The target is the core domain of ClpS from the cyanobacterium Chamaesiphon, an adaptor protein of the kind that delivers substrates to a bacterial Clp protease. The site consists of a loop and neighboring helical surfaces, and the binder is a nanobody.

Target sequence: MSVETIEQRSTSRKLAPNYRVLLHNDDFNSMEHVVQVLMTNIPHMSETKAISVMMEAHQNEMALVIVCNQEHAEHYCDVLKSHGLTSTIEPAE

Starting nanobody: DVQLQASGGGSVQAGGSLRLSCVASQNLSRFSGVGWYRQVPGSQRERVALIYLGEASYAGSVEGRFTISRDNAKNSIYLQMNNLKPEDSAVYYCRAESSTAYWGQGTQVTVSS

The predicted pose of the binder on its target:
């Protein structure tokens, strides 16, 4: 591995993209359940924002929940799934 | 313990309008969420419109054509359906929820081309 390769790897880690955590439409869970799971498990998630996320997923098939690093995004996605919701992550860029 | 009675379905030609009504046996204001769902044979129910804590949302396939409303004084939920398409043909169900969900009986909507 050359010095340039090491610099490129280091630069890539510094520039590693954040991830989007997405909520997908869910016609089965109650509206209250979706809102409460978001408020309880996602940092800085107000009731108004949680309602907006649920409704956007309904209208557009998916909605942005949060943007964060990959490790946190995987955690939030797993937590949402553990409560019966449908969630995926994708790179933010 | 809560009964919902849906009505207003019928046959209409494409481009037409229908207004569905759903009357609750108890004070509608106790429910944080209400909605209209539809189902064609062999498919799962689809939520076409909802109101949750005063905010409305619509499935993309009906946005701009359908309007959900609620009238707590009449214990009623409505779905105004305009510019109907054959794809809108289905049995329509109203739903009201708090910690528990209650469903109305279906009302058939048939849209012919």

Both chains are numbered sequentially, without an antibody numbering scheme. The target's loop runs from Asn25 to Ser30, and the helical part of the site includes Met31, Glu32, Val35 and a stretch from Glu47 to Gln59. Each step mutates the working design, the best so far, and is compared with it. All structures and outcomes here are computed, and none has been checked by experiment.

Step 1. What does S57Y do in the nanobody's CDR2?

Result: Predicted binding is greatly reduced. Ser57 lies against target Met55 and hydrogen-bonds to its backbone and to target His58. With tyrosine, no reliable complex is modelled, probably because the ring cannot fit where the small hydroxyl sits.

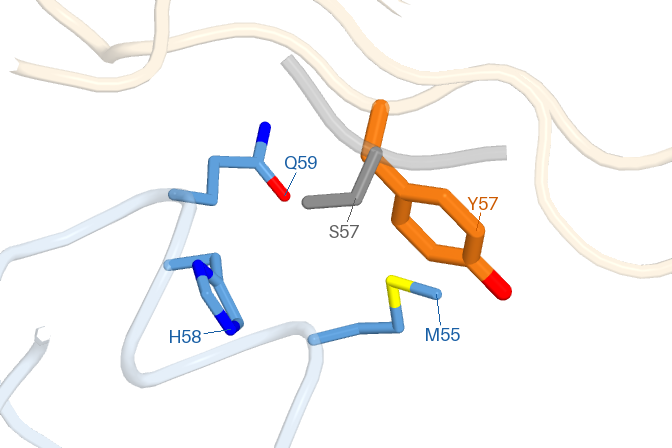
S57Y beside target Met55, His58 and Gln59, with the old side chain gray, the new one orange and target residues blue, as in all close-ups. Here and below, any dashes link polar atoms that lie close in one sampled model; the discussion ignores those that don't recur across predictions.

Step 2. How does E97Q, an amide for an acid in CDR3, fare?

Result: The calculation strongly disfavors it. Glu97 rests on target Ser30 and Met31 and hydrogen-bonds to the backbone of Met31 and Glu32, where a helix begins. Exposed backbone NH groups at a helix start suit a negative carboxylate. Glutamine has nearly the same shape yet gives no dependable pose, suggesting that the charged group matters.

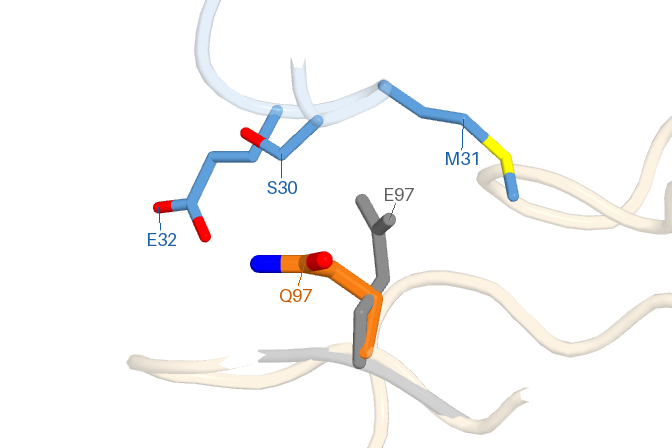
E97Q overlaid on the earlier pose, with target Ser30, Met31 and Glu32.

Step 3. What about a hydrophobic side chain there, E97L?

Result: Predicted affinity is far lower, and the placement becomes uncertain. Leucine could in principle touch target Met31, but its side chain cannot form glutamate's hydrogen bonds.

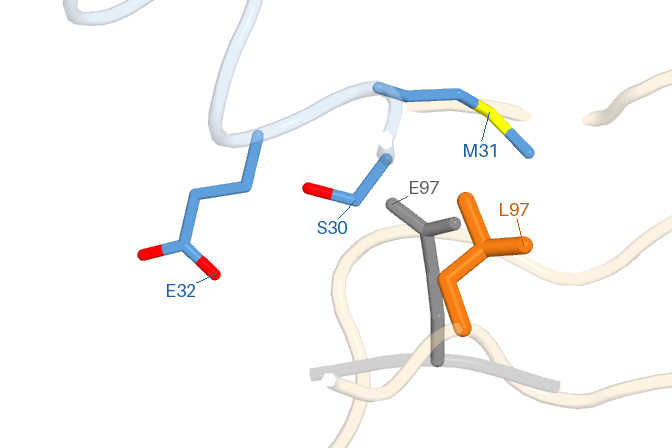
E97L overlaid on the earlier pose, with target Ser30, Met31 and Glu32.

Step 4. What follows from removing a CDR2 side chain with L53G?

Result: Predicted binding is essentially unchanged. Leu53 touches target Ile51, while glycine makes no lasting contact, so this hydrophobic contact appears dispensable. The working design keeps leucine.

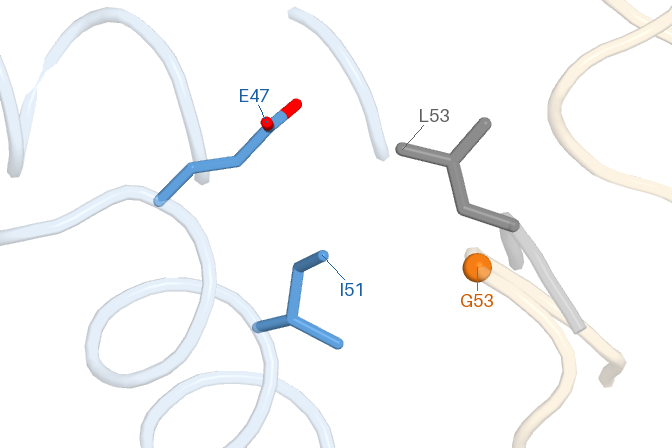
L53G near target Glu47 and Ile51.

Step 5. How does the nanobody respond to E97P?

Result: Predicted binding drops sharply, with no credible pose. Proline, like glutamine and leucine, lacks the carboxylate that meets the target's helix start, and it may also distort CDR3.

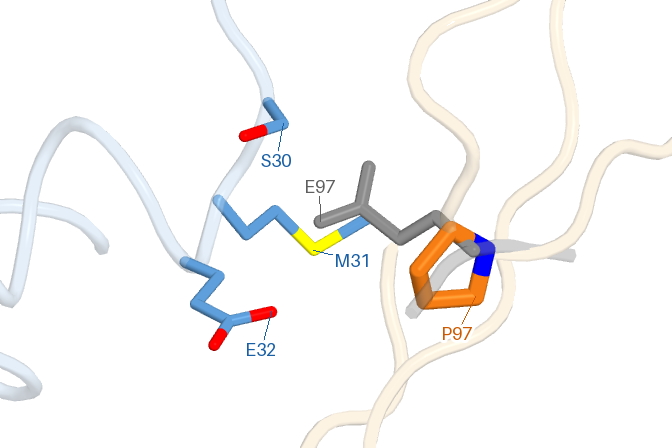
E97P overlaid on the earlier pose, with target Ser30, Met31 and Glu32.

Step 6. What is the effect of Y52N in CDR2?

Result: Predicted affinity is much lower. Tyr52 nestles among target Met31, Glu32, Val35, Ile51 and Met54, a largely hydrophobic patch spanning both helices. Short, polar asparagine presumably cannot cover it, and no trustworthy complex emerges.

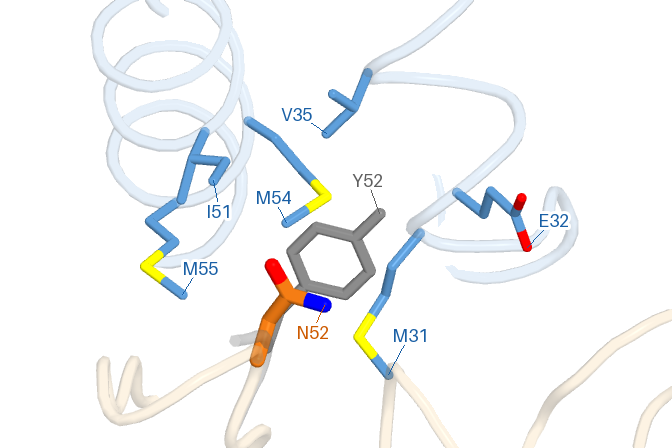
Y52N overlaid on the earlier pose, with target Met31, Glu32, Val35, Ile51, Met54 and Met55.

Step 7. What does V34I, an added methyl group in CDR1, do?

Result: The calculation is about neutral. Both valine and isoleucine only graze target Met31, so the extra carbon adds no real packing. Val34 stays.

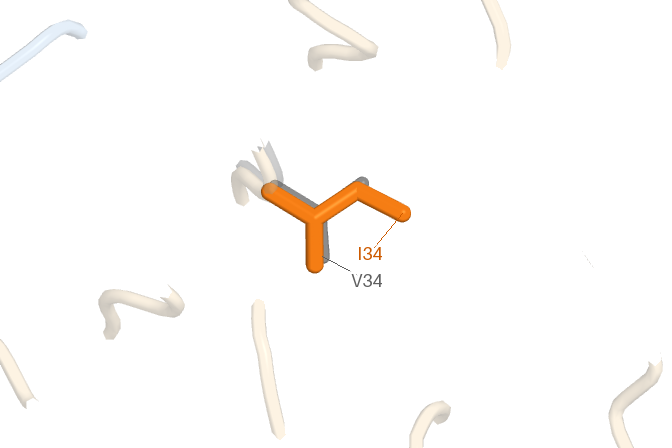
V34I, with no target residue near enough to draw.

Step 8. How does S57L compare with the working design?

Result: It is heavily disfavored by the calculation and has no well-defined pose. Leucine is smaller than tyrosine but still bulkier than serine, and it cannot replace the hydrogen bonds to target Met55 and His58.

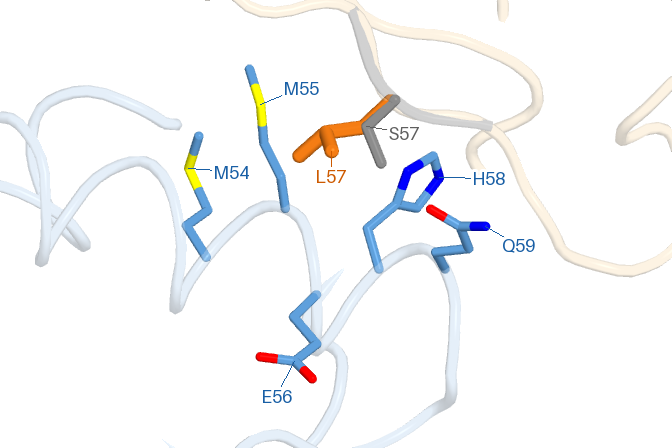
S57L overlaid on the earlier pose, with target Met54, Met55, Glu56, His58 and Gln59.

Step 9. What happens when Y58F removes a hydroxyl in CDR2?

Result: Predicted affinity stays about level. Either ring only brushes target His58 and Gln59. Nanobody Glu55 loses its contact with target Met55, at no evident cost. The mutation is not kept.

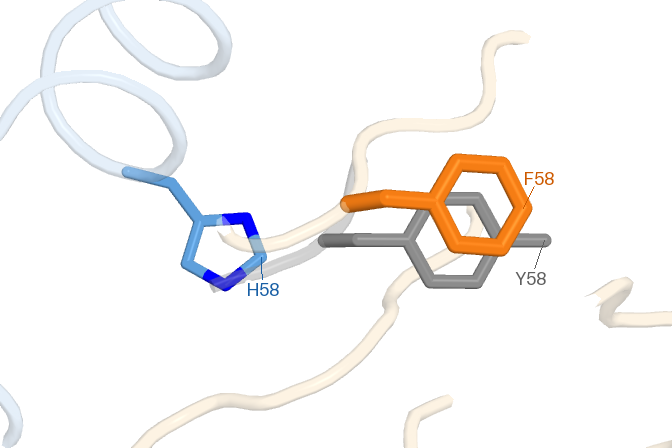
Y58F near target His58.

Step 10. And the neighboring mutation, A59L?

Result: Predicted binding hardly moves. Leucine, like alanine, makes only glancing contact with target His58, so its added bulk seems to go unused. Ala59 remains.

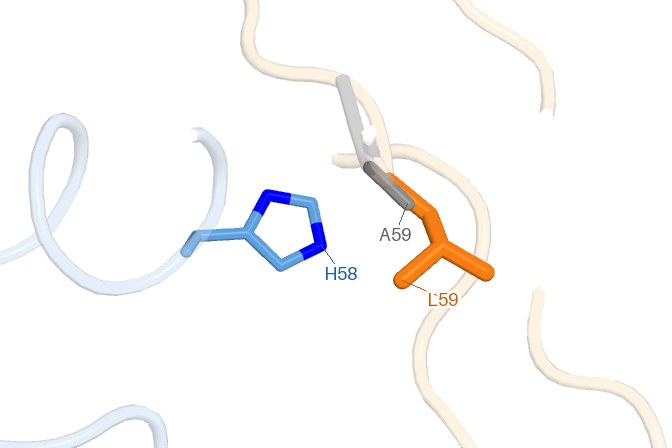
A59L near target His58.

Step 11. What comes of Y58T?

Result: Predicted binding is greatly improved, and Thr58 enters the working design. Threonine itself still only skims target His58 and Gln59, but nanobody Gly60 gains a main-chain hydrogen bond with the backbone of target Gln59. Glu55 leaves target Met55, as it did with Y58F. Since phenylalanine brought no gain, a plausible reading is that replacing the ring with a small, branched residue lets the nearby backbone settle against the target.

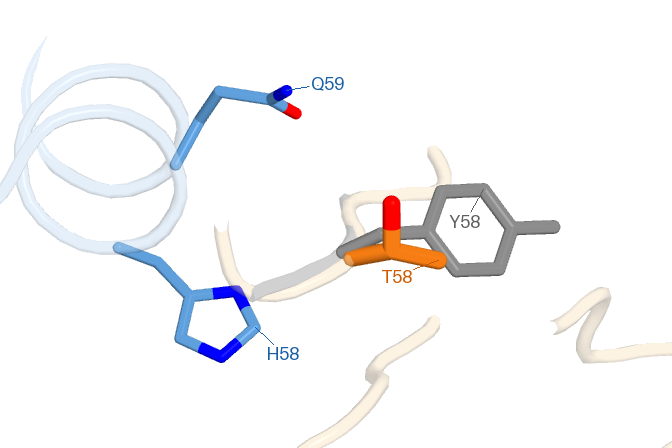
Y58T near target His58 and Gln59.

Step 12. With Thr58 in place, how does S57F fare?

Result: Predicted affinity falls steeply, and the complex cannot be modelled with confidence. Phenylalanine removes serine's hydrogen bonds to target Met55 and His58 and probably crowds the helix, as tyrosine and leucine seem to.

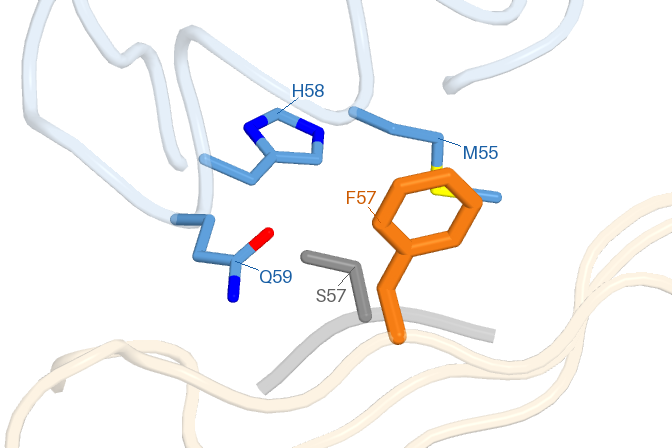
S57F beside target Met55, His58 and Gln59.

Step 13. What does V34I do in this background?

Result: Predicted binding is again about the same. Contact with target Met31 is marginal for either residue, and valine is retained.

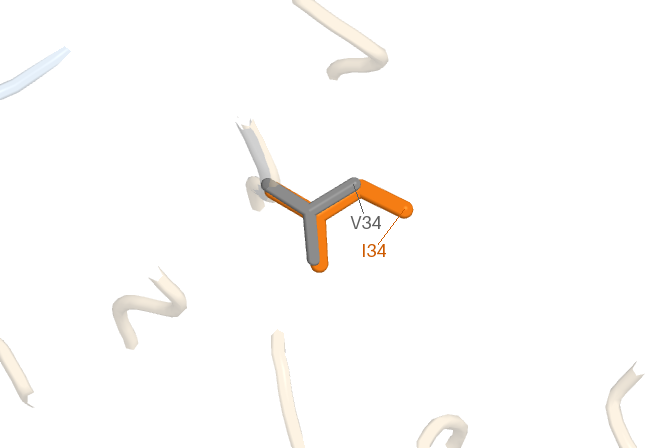
V34I in the Thr58 design, with no target residue near enough to draw.

Step 14. What about a more flexible CDR2 side chain, I51M?

Result: The calculation shows no clear preference. Methionine, like the nanobody's Ile51, scarcely reaches target Met31, so the interface is little altered. Isoleucine stays.

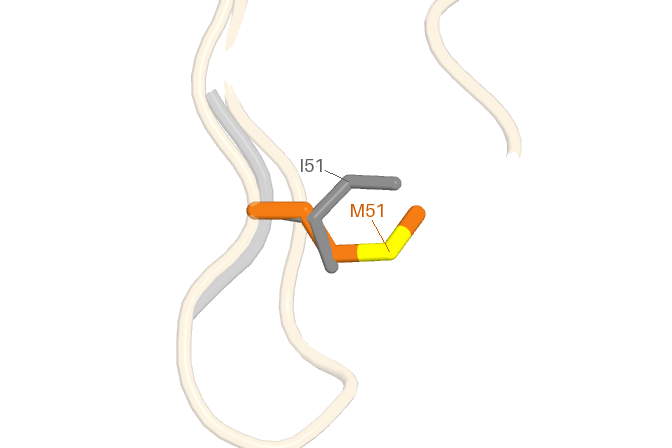
I51M, with no target residue near enough to draw.

Step 15. What does a positive charge in CDR1, S32K, do?

Result: Predicted affinity is higher, and Lys32 is carried forward. Ser32 has no persistent target contact, whereas lysine forms a salt bridge with target Glu32. Its length and complementary charge likely account for the gain.

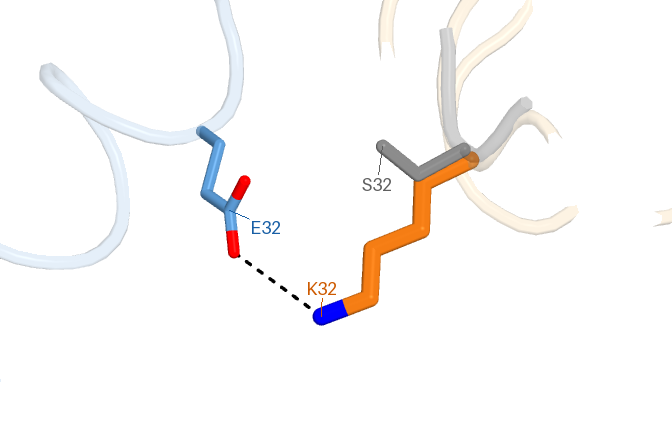
S32K with target Glu32.

Step 16. What does a negative charge in CDR2, A59D, do?

Result: Predicted binding is reduced. Ala59 lightly touches target His58 and Gln59, while aspartate puts its charge near target Glu61. Since leucine was tolerated here earlier, repulsion is a likelier cause than size.

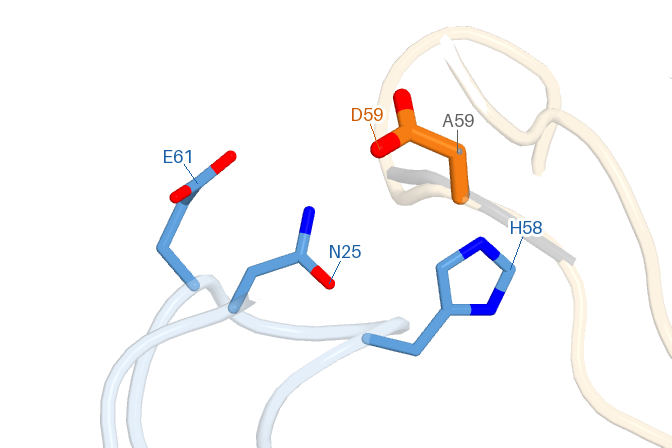
A59D near target Asn25, His58 and Glu61.

Step 17. How does S57Y fare alongside Thr58 and Lys32?

Result: The calculation again strongly disfavors it. Ser57 now lies against target Met55, His58 and Gln59 with its hydrogen bonds intact. Tyrosine yields no reliable pose, consistent with too little room.

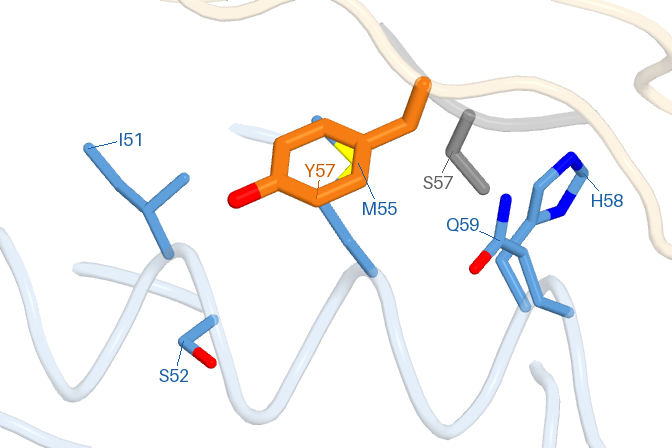
S57Y beside target Ile51, Ser52, Met55, His58 and Gln59.

Step 18. What about an acidic residue there, S57D?

Result: Predicted affinity is lower, though the drop is smaller than with the bulky replacements. Aspartate keeps the contact with target Met55 and the hydrogen bond to His58, but loses the bond to the Met55 backbone and the packing against His58 and Gln59. Unlike serine's hydroxyl, a carboxylate cannot donate to a backbone carbonyl, which may explain part of the loss. Nanobody Glu55 also shifts from target Ile51 to Met55.

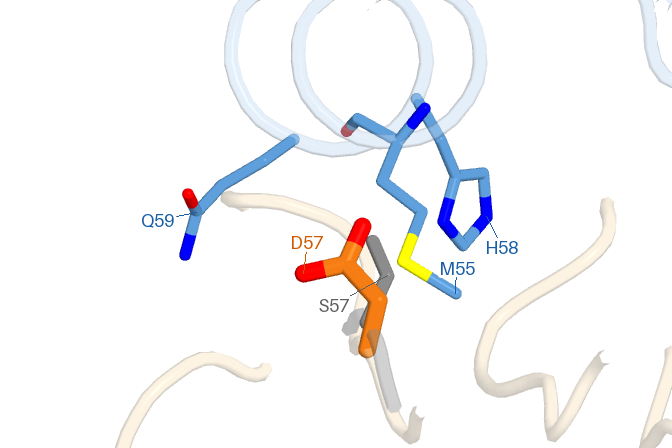
S57D beside target Met55, His58 and Gln59.

Step 19. What follows from reversing a CDR2 charge with E55R?

Result: Predicted binding is improved, and Arg55 is kept. In the working design, Glu55 touches only target Ile51. Arginine lies along target Ile51, Ser52 and Met55 and hydrogen-bonds to Ser52 and the backbone of Thr48. No salt bridge appears, so the benefit probably comes from reach and hydrogen-bond donation.

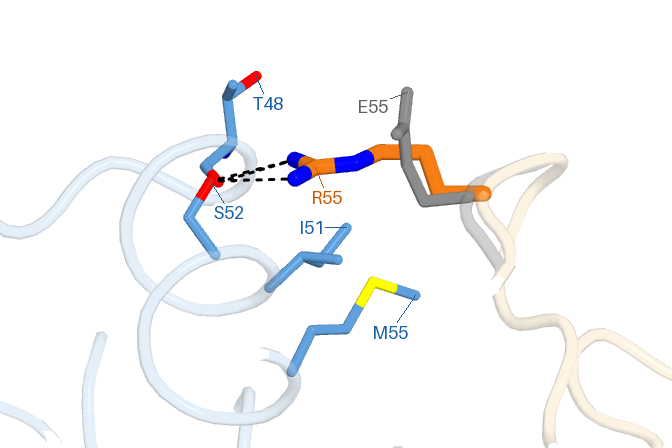
E55R with target Thr48, Ile51, Ser52 and Met55.

The best design overall carries S32K+E55R+Y58T. Its predicted affinity is far higher than that of the starting nanobody, and its interface is modelled with confidence.

Final nanobody: DVQLQASGGGSVQAGGSLRLSCVASQNLSRFKGVGWYRQVPGSQRERVALIYLGRASTAGSVEGRFTISRDNAKNSIYLQMNNLKPEDSAVYYCRAESSTAYWGQGTQVTVSS

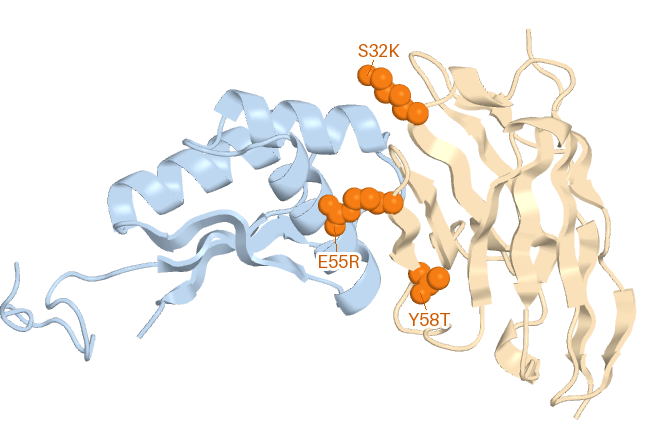
The final complex, with the target pale blue, the nanobody pale orange and the mutated side chains as orange spheres.

The predictions favor a binder that keeps Glu97 against the backbone of target Met31 and Glu32, a large hydrophobic ring such as Tyr52 on the patch between the helices, and small, neutral Ser57 beside target Met55 and His58. In the final model, that serine still hydrogen-bonds to His58, though no longer to the Met55 backbone. Other nanobody contacts persist but were never varied: Gln44 on target Phe28, Arg47 with Asp26, Asp27 and His58, and Leu50 on Met31, Met55 and His58.

Around this core, the calculation favors long, basic side chains, Lys32 to pair with target Glu32 and Arg55 to lie along the helix near target Ser52. It also prefers threonine to a ring at nanobody position 58, apparently letting Gly60 meet the target backbone. The swaps tried at nanobody positions 34, 51 and 53 make little predicted difference. Predicted binding suffers from bulk or an acid at position 57, loss of the carboxylate at 97, a small polar residue at 52, and a negative charge at 59 near target Glu61.